The target is a phage protein from Pectobacterium, and the sequence shown may be one domain of it: MCSDNNDALLAVFSGEFSVSDDAWTLDAVRWGFVEKKKIIASLKGKMGSGPFNAEIELLWREELGDYFGRGEITYDNYRSEYKTNSFAIKIMASDIYIEDGICVIDDAEWLENGYPYSFYGDLERVVN

The binder was a 77-residue minibinder, which started as: MSRRKPTRRERRRERDNQRLTAYFVREARKMRKNGASRGAIRLAIYRAEKVLRSIDRSSEDYPTLEEALAILRALAA

Structure prediction before any mutation:
Amino acid sequence: MCSDNNDALLAVFSGEFSVSDDAWTLDAVRWGFVEKKKIIASLKGKMGSGPFNAEIELLWREELGDYFGRGEITYDNYRSEYKTNSFAIKIMASDIYIEDGICVIDDAEWLENGYPYSFYGDLERVVN
Amino acid sequence: MSRRKPTRRERRRERDNQRLTAYFVREARKMRKNGASRGAIRLAIYRAEKVLRSIDRSSEDYPTLEEALAILRALAA
């Protein structure tokens, strides 16, 4: 859960992802970098349990060379029964970078009870 | 004669196959060691068979996934 209101965002991006399961949609409403150590993201999409929102904070793991974090899913329809309320994301450092105002994510894992889905996309910088 | 570099899509597919294969190896070994419900074993078999059908038979992941599937099937017997 991303709840640290004191973090200073360096850059914020948004856009759509492609997911390894084509029945999913997944979008970054907000994908923000806090220095080099943290990514804070607000996501939305649709999956088998219906439309959802998700919040996650990814922390840099020096020994593994990746960003990793756990988040929680909130379904728009409260009667989703909370079948899968949590997930994790892992992104290797070599698979995420910023170039010319675009946050490129070449490959990211979405882990649900250990089962690995993947997603990728190019996110555009949010201009104030 | 040089081989063509894999496309981004091909690299992603290969990585997906590797991750899924590793997942099933871990799950099969965990279920064998710790036990699992009949439903969990059957679900794992269903998912593993689906992935196996999508992997090229020449892939190095193919025999590894077959081994995991053999463990799962033995647990279901």

Structures and binding effects alike are computed here, and nothing in this note was measured at the bench.

The first variant was R12K. In the starting design, the binder's R12, on helix 1, made an H-bond to the backbone of the target's D106 and packed against Y120. With R12K, the binder was predicted to bind the target less avidly, and the baseline stayed as it was. The new K12 formed a salt bridge with D107, an H-bond to S118 and packing contacts with D107 and Y120. The positive charge was therefore still in use, but the H-bond to the D106 backbone was gone, and that loss is a plausible reason for the result.

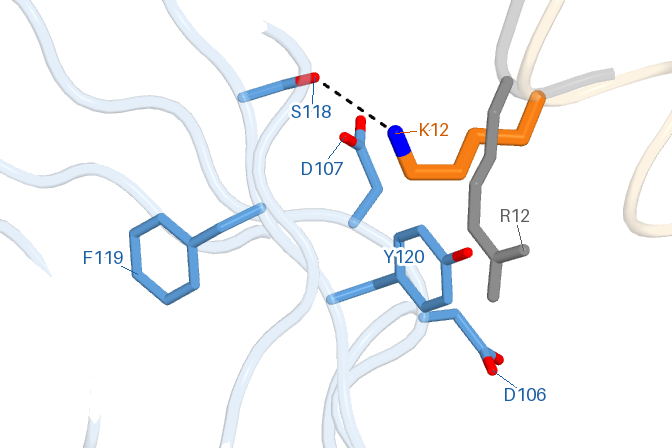
Close-up of R12K near D106, D107, S118, F119 and Y120, with the old side chain in gray, the new one in orange and the target's residues in blue. The close-ups each come from a single predicted structure, whose polar contacts are dashed; the discussion ignores those that don't recur across predictions.

The next variant, R19K, changed another helix 1 arginine. R19 formed salt bridges with the target's D107 and E109 and lay against E109 and P116. What R19K produced, where the target was concerned, was much weaker predicted binding, so R19 was kept. The model gave no reliable placement for this variant, and no new contacts can be read from it. Lysine keeps the charge but has a smaller charged group, which may have been less able to serve two acids at once.

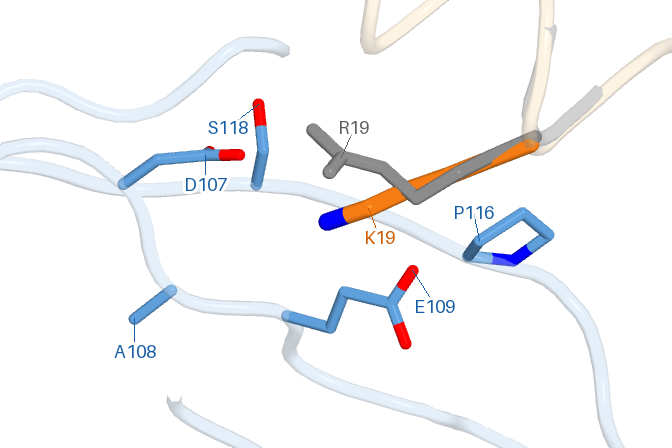
Close-up of R19K, with the variant laid onto the earlier design's pose, near D107, A108, E109, P116 and S118.

L20A came next. L20 sits one position further along helix 1, where it packed against the target's Y115 and P116. L20A vs. the baseline (predicted binding): a large advantage to the baseline. Again the model did not settle on a trustworthy pose, so the contacts of A20 are unknown. Alanine is much smaller than leucine, and the likely cost was nonpolar contact with the tyrosine and proline.

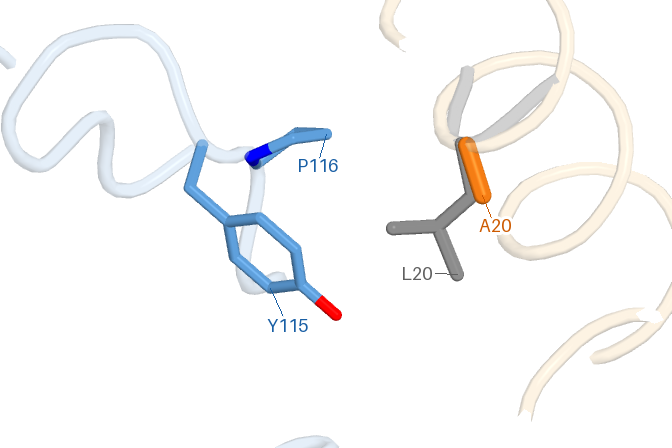
Close-up of L20A, with the variant laid onto the earlier design's pose, near Y115 and P116.

The same leucine, with the same two neighbors, was then changed in L20E. If L20E were tested, it would be expected to come out behind the baseline, which again stood. E20 made an H-bond to Y115 in the model, and elsewhere the binder's R12 gained a salt bridge with D106. Neither made up for the swap, perhaps because a charged side chain is a poor replacement for a nonpolar one against Y115 and P116.

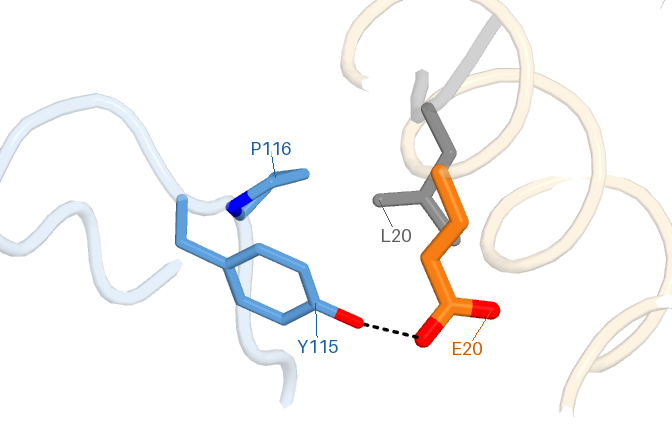
Close-up of L20E near Y115 and P116.

R15F moved the changes back toward the acidic part of the site. R15, on helix 1, formed salt bridges with the target's D95 and D107. With R15F, the binder appeared, in the predictions, to bind the target far less tightly, and R15 was retained. No dependable pose was obtained. Phenylalanine carries no charge, so it could not have replaced either salt bridge, and this is the simplest explanation.

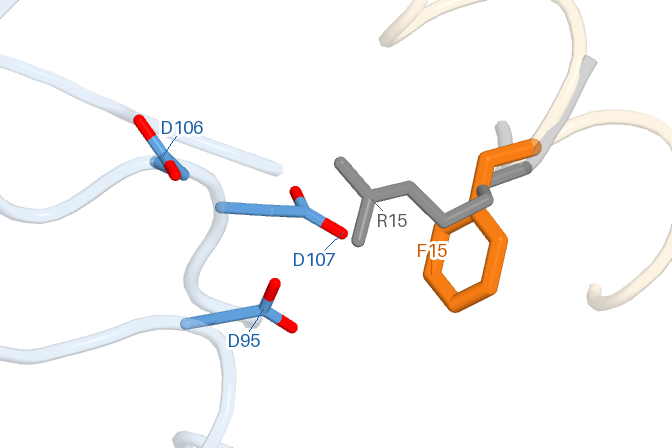
Close-up of R15F, with the variant laid onto the earlier design's pose, near D95, D106 and D107.

F24L altered the aromatic residue further along helix 1, which packed against the target's Y115. With F24L, the binder was predicted to bind the target less avidly, and the baseline did not change. L24 held no steady contact with the target. Leucine is nonpolar too, but it is smaller than phenylalanine and lacks the flat ring, which may be why the contact with the tyrosine was lost.

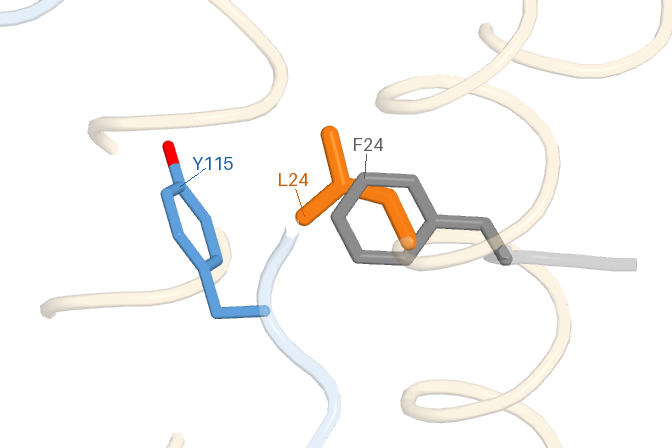
Close-up of F24L near Y115.

The next variant joined two swaps, R15K/T64I. R15 bridged the target's D95 and D107, while T64, on helix 3, had no steady target contact. What R15K/T64I produced, where the target was concerned, was weaker predicted binding, and neither swap was carried forward. K15 kept the salt bridge with D95 but only packed against D107, and the binder's R8 gained a salt bridge with D122. I64 remained without a steady contact. The lost bridge to D107 may have mattered, but the pair does not show which swap was responsible.

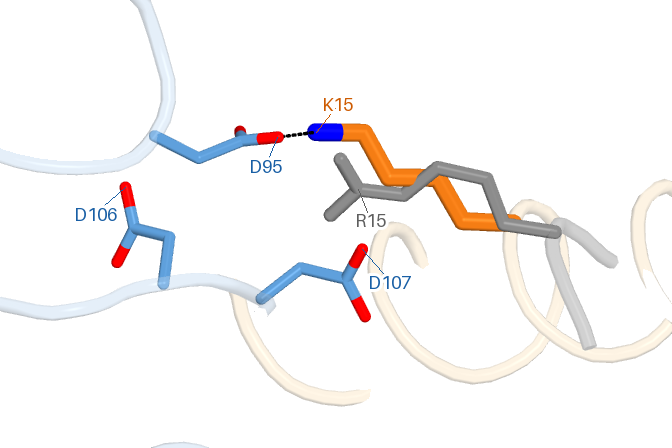
Close-up of R15K, from the variant R15K/T64I, near D95, D106 and D107.

L20W placed a large aromatic side chain where L20 had packed against Y115 and P116. L20W vs. the baseline (predicted binding): a large advantage to the baseline. W20 packed against the target's S20 instead, and its contacts with Y115 and P116 were gone. Tryptophan is nonpolar enough for such a surface, so its bulk is the likelier problem: it may not have fitted in the leucine's place.

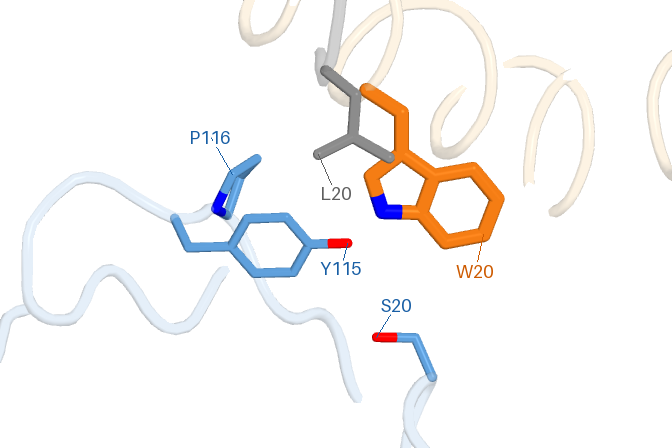
Close-up of L20W near S20, Y115 and P116.

N17D changed a helix 1 residue that had no steady contact with the target. If N17D were tested, it would be expected to come out ahead of the baseline. It became the new baseline, and D17 was carried into the variants that followed. D17 itself still made no steady contact, but the binder's R12 gained a salt bridge with the target's D106. That gain may have contributed, though the contacts do not show how a change at position 17 brought it about.

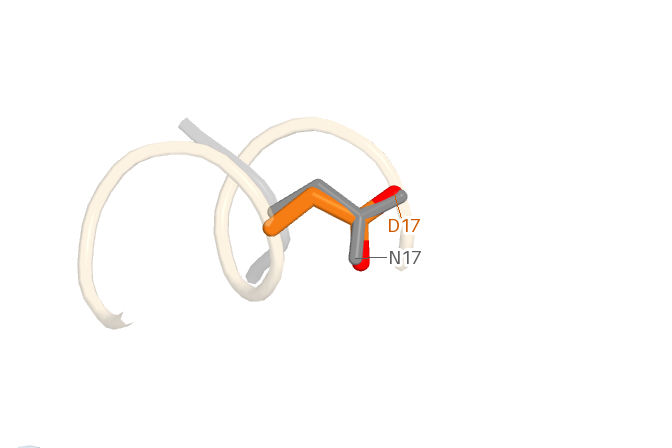
Close-up of N17D, where no target residue is close enough to be drawn.

On this N17D baseline, F24H replaced the phenylalanine that packed against the target's Y115. With F24H, the binder appeared, in the predictions, to bind the target less tightly, and F24 stayed. H24 had no steady contact with the target. Histidine has a ring, but a smaller and more polar one, which probably suits the tyrosine less well.

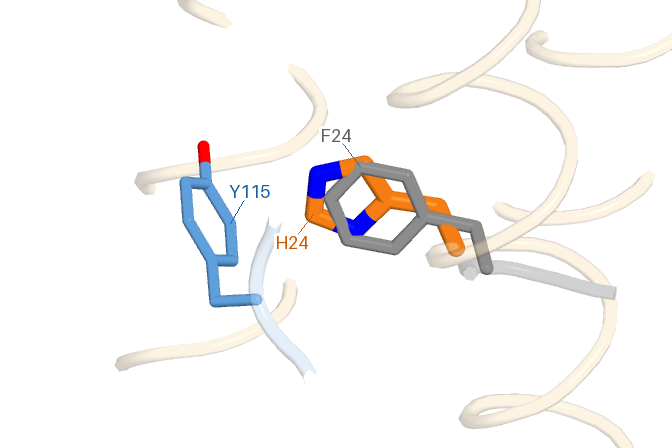
Close-up of F24H near Y115.

F24L was then made again, now with D17 present. The old residue's contact was the same, packing against Y115. With F24L, the binder was predicted to bind the target far less avidly, and the baseline was unchanged. As on the earlier background, L24 kept no steady contact with the target. The smaller side chain without a ring remains the likely reason; why the predicted loss was larger this time is not clear from the contacts.

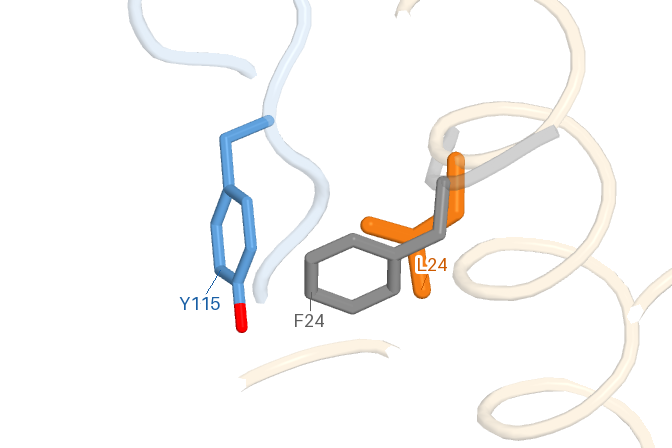
Close-up of F24L, in the N17D background, near Y115.

R15K/F24H combined swaps at two positions already described. R15 formed salt bridges with the target's D95 and D107, and F24 packed against Y115. What R15K/F24H produced, where the target was concerned, was much weaker predicted binding, so neither swap was kept. K15 held both salt bridges and also packed against D107, whereas H24 only grazed Y115. The weakened aromatic contact is a reasonable suspect, but the pair alone cannot divide the loss between its two swaps.

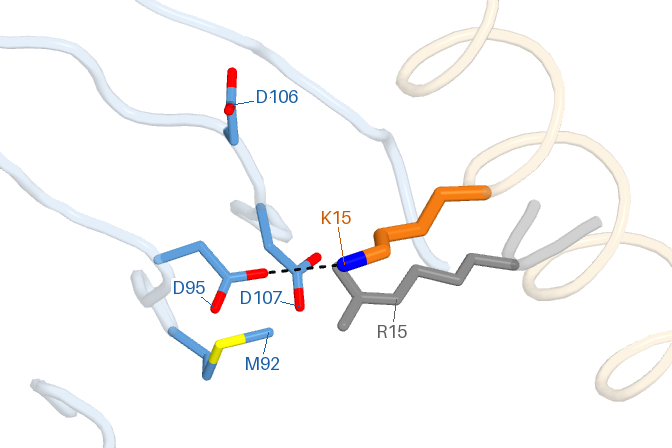
Close-up of R15K, from the variant R15K/F24H, near M92, D95, D106 and D107.

R12Y returned to helix 1's R12, which by now had a salt bridge with the target's D106 as well as an H-bond to that residue's backbone and packing against Y120. R12Y vs. the baseline (predicted binding): advantage to the baseline. Y12 was not short of contacts: it packed against D107, S118, F119 and Y120 and formed H-bonds to S118, including its backbone. The binder's D16 was also no longer close to the like-charged D107. Tyrosine, however, is uncharged, and losing the salt bridge with D106 may have outweighed these gains.

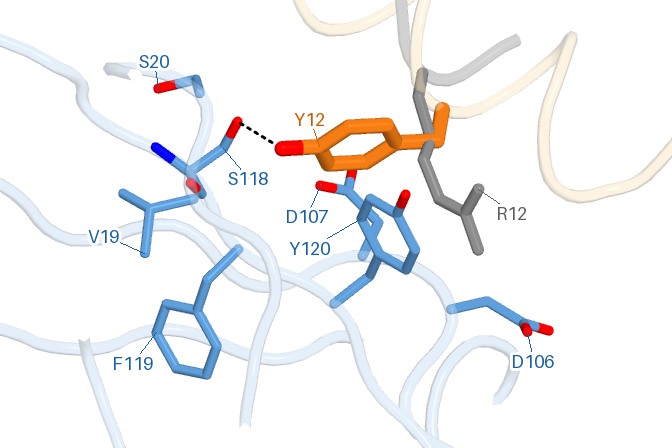
Close-up of R12Y near V19, S20, D106, D107, S118, F119 and Y120.

L20V/R47M changed two residues that share a neighbor. L20 packed against the target's Y115 and P116, and R47, on helix 2, packed against Y115. If L20V/R47M were tested, it would be expected to come out far behind the baseline, which was kept. V20 still packed against Y115 but no longer against P116, while M47 kept its contact with Y115. Valine's smaller size may explain the lost proline contact, although the share of each swap in the outcome is unknown.

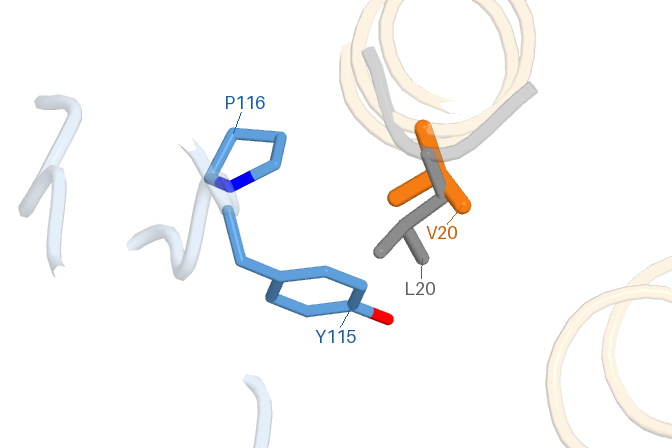
Close-up of L20V, from the variant L20V/R47M, near Y115 and P116.

R12E reversed the charge at position 12, where the arginine bridged the target's D106, made an H-bond to its backbone and packed against Y120. With R12E, the binder appeared, in the predictions, to bind the target far less tightly, and R12 remained in place. The model found no convincing pose. Glutamate is negative, as are the nearby D106 and D107, so repulsion is the probable cause.

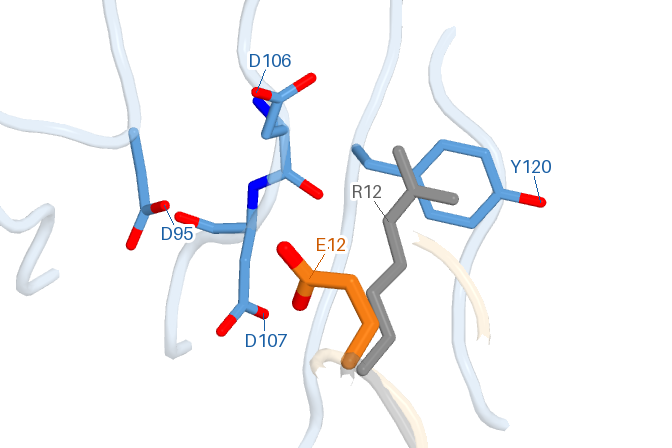
Close-up of R12E, with the variant laid onto the earlier design's pose, near D95, D106, D107 and Y120.

R15K/D16A changed two adjacent helix 1 residues. R15 formed salt bridges with the target's D95 and D107. D16 made an H-bond to S118 but also lay close to D107, which has the same negative charge. With R15K/D16A, the binder was predicted to bind the target more avidly, and both swaps joined N17D in the new baseline. K15 bridged D95 and packed against D107, while A16 made only slight contact with S20, S118 and Y120. The binder's R8 exchanged its salt bridge with D106 for bridges to E99 and D122 and an H-bond to Y97. R12 lost its H-bond to the D106 backbone, and Y23 lost its packing against G114. Removing the like charge beside D107 may have helped, but the two swaps were not separated on this background.

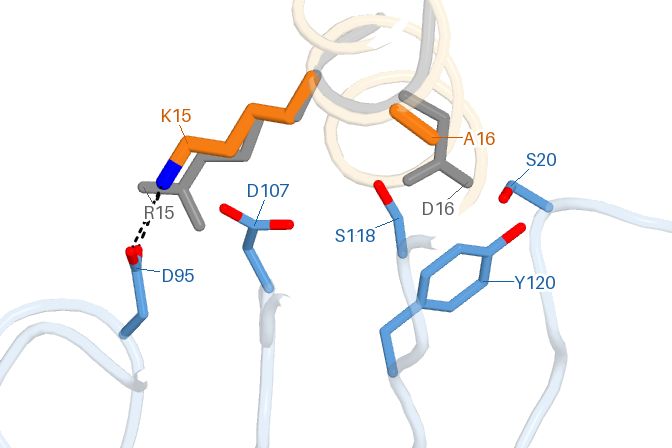
Close-up of R15K/D16A, with the old binder laid onto the new pose, near S20, D95, D107, S118 and Y120.

R47V was tried on this new baseline, in which helix 2's R47 packed against the target's Y115. What R47V produced, where the target was concerned, was much weaker predicted binding, and R47 was kept. V47 still touched Y115, and Y23 regained its packing against G114. Elsewhere, R8 lost its salt bridge with E99, and R12 lost its salt bridge with D122 and its packing against G121. Valine is shorter and uncharged, so it probably covers the tyrosine less well, but the contacts do not explain the more distant losses.

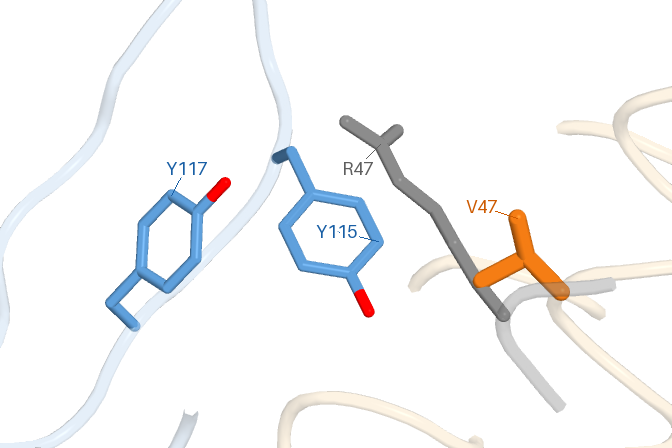
Close-up of R47V near Y115 and Y117.

T64I was next made by itself. T64, on helix 3, had no steady contact with the target. T64I vs. the baseline (predicted binding): about a tie, and the baseline kept its threonine. I64 had no steady contact either, which fits a position away from the interface.

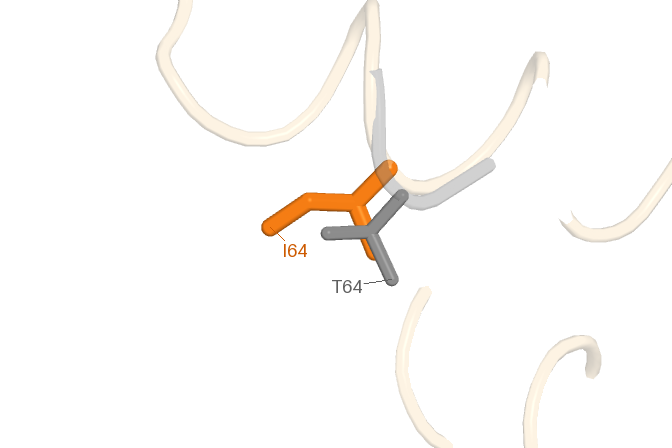
Close-up of T64I, where no target residue is close enough to be drawn.

R12I was made on the same baseline. There R12 formed salt bridges with the target's D106 and D122, made H-bonds to the backbone of I105 and G121, and packed against D106, Y120 and G121. If R12I were tested, it would be expected to come out far behind the baseline, which therefore stood. I12 packed only against Y120. R8 regained a salt bridge with D106 but lost its H-bond to Y97 and its bridge to E99. Isoleucine has neither charge nor H-bonding groups in its side chain, so it could not take over the arginine's polar contacts.

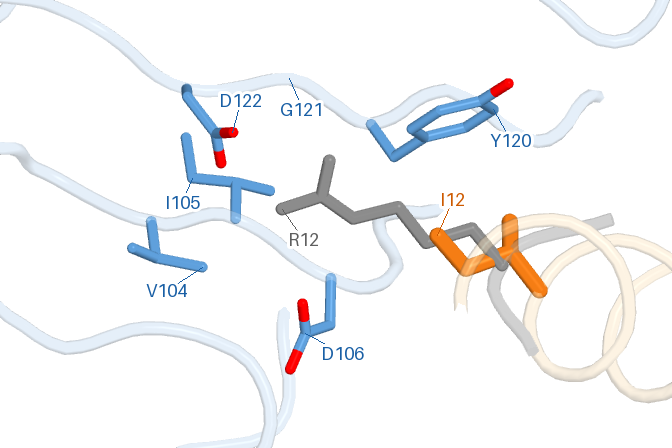
Close-up of R12I near V104, I105, D106, Y120, G121 and D122.

The overall best design, predicted to bind better than the start, carried R15K/D16A/N17D: MSRRKPTRRERRREKADQRLTAYFVREARKMRKNGASRGAIRLAIYRAEKVLRSIDRSSEDYPTLEEALAILRALAA

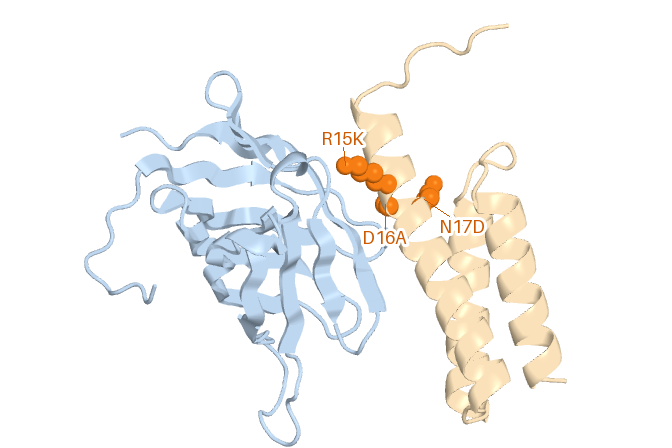
The whole final complex, with the target in pale blue, the binder in pale orange and the side chains that differ from the start shown as orange spheres.

Taken together, the predictions favor a binder whose first helix offers positive charge to the target's acidic residues and a nonpolar, partly aromatic patch to Y115 and P116. Position 12 calls for arginine: lysine, tyrosine, glutamate and isoleucine all fell behind it. Position 19 also favors arginine, since lysine, the only alternative tried, was much worse. Position 15 needs a positive charge near D95 and D107. Phenylalanine failed badly there, while lysine appeared in both weaker and stronger combinations and was never tried alone. R8 bridges E99 and D122 in the final model, but it was never varied.

At position 20, leucine is favored. Alanine, glutamate and tryptophan were all worse, and valine was worse when paired with R47M. Position 24 favors phenylalanine over leucine or histidine for packing against Y115. At position 47, arginine is preferred to valine, while methionine was seen only alongside L20V. Y23 also packs against Y115 and P116, though it was not tested.

The main things to avoid are negative charge at position 12, loss of the nonpolar fit at position 20 and loss of the aromatic ring at position 24. Negative charge close to D107 may also be unhelpful, but D16A was tested only together with R15K. Aspartate at position 17 was favored without touching the target, so an acidic residue on the binder is not always a drawback. Position 64 appears to matter little.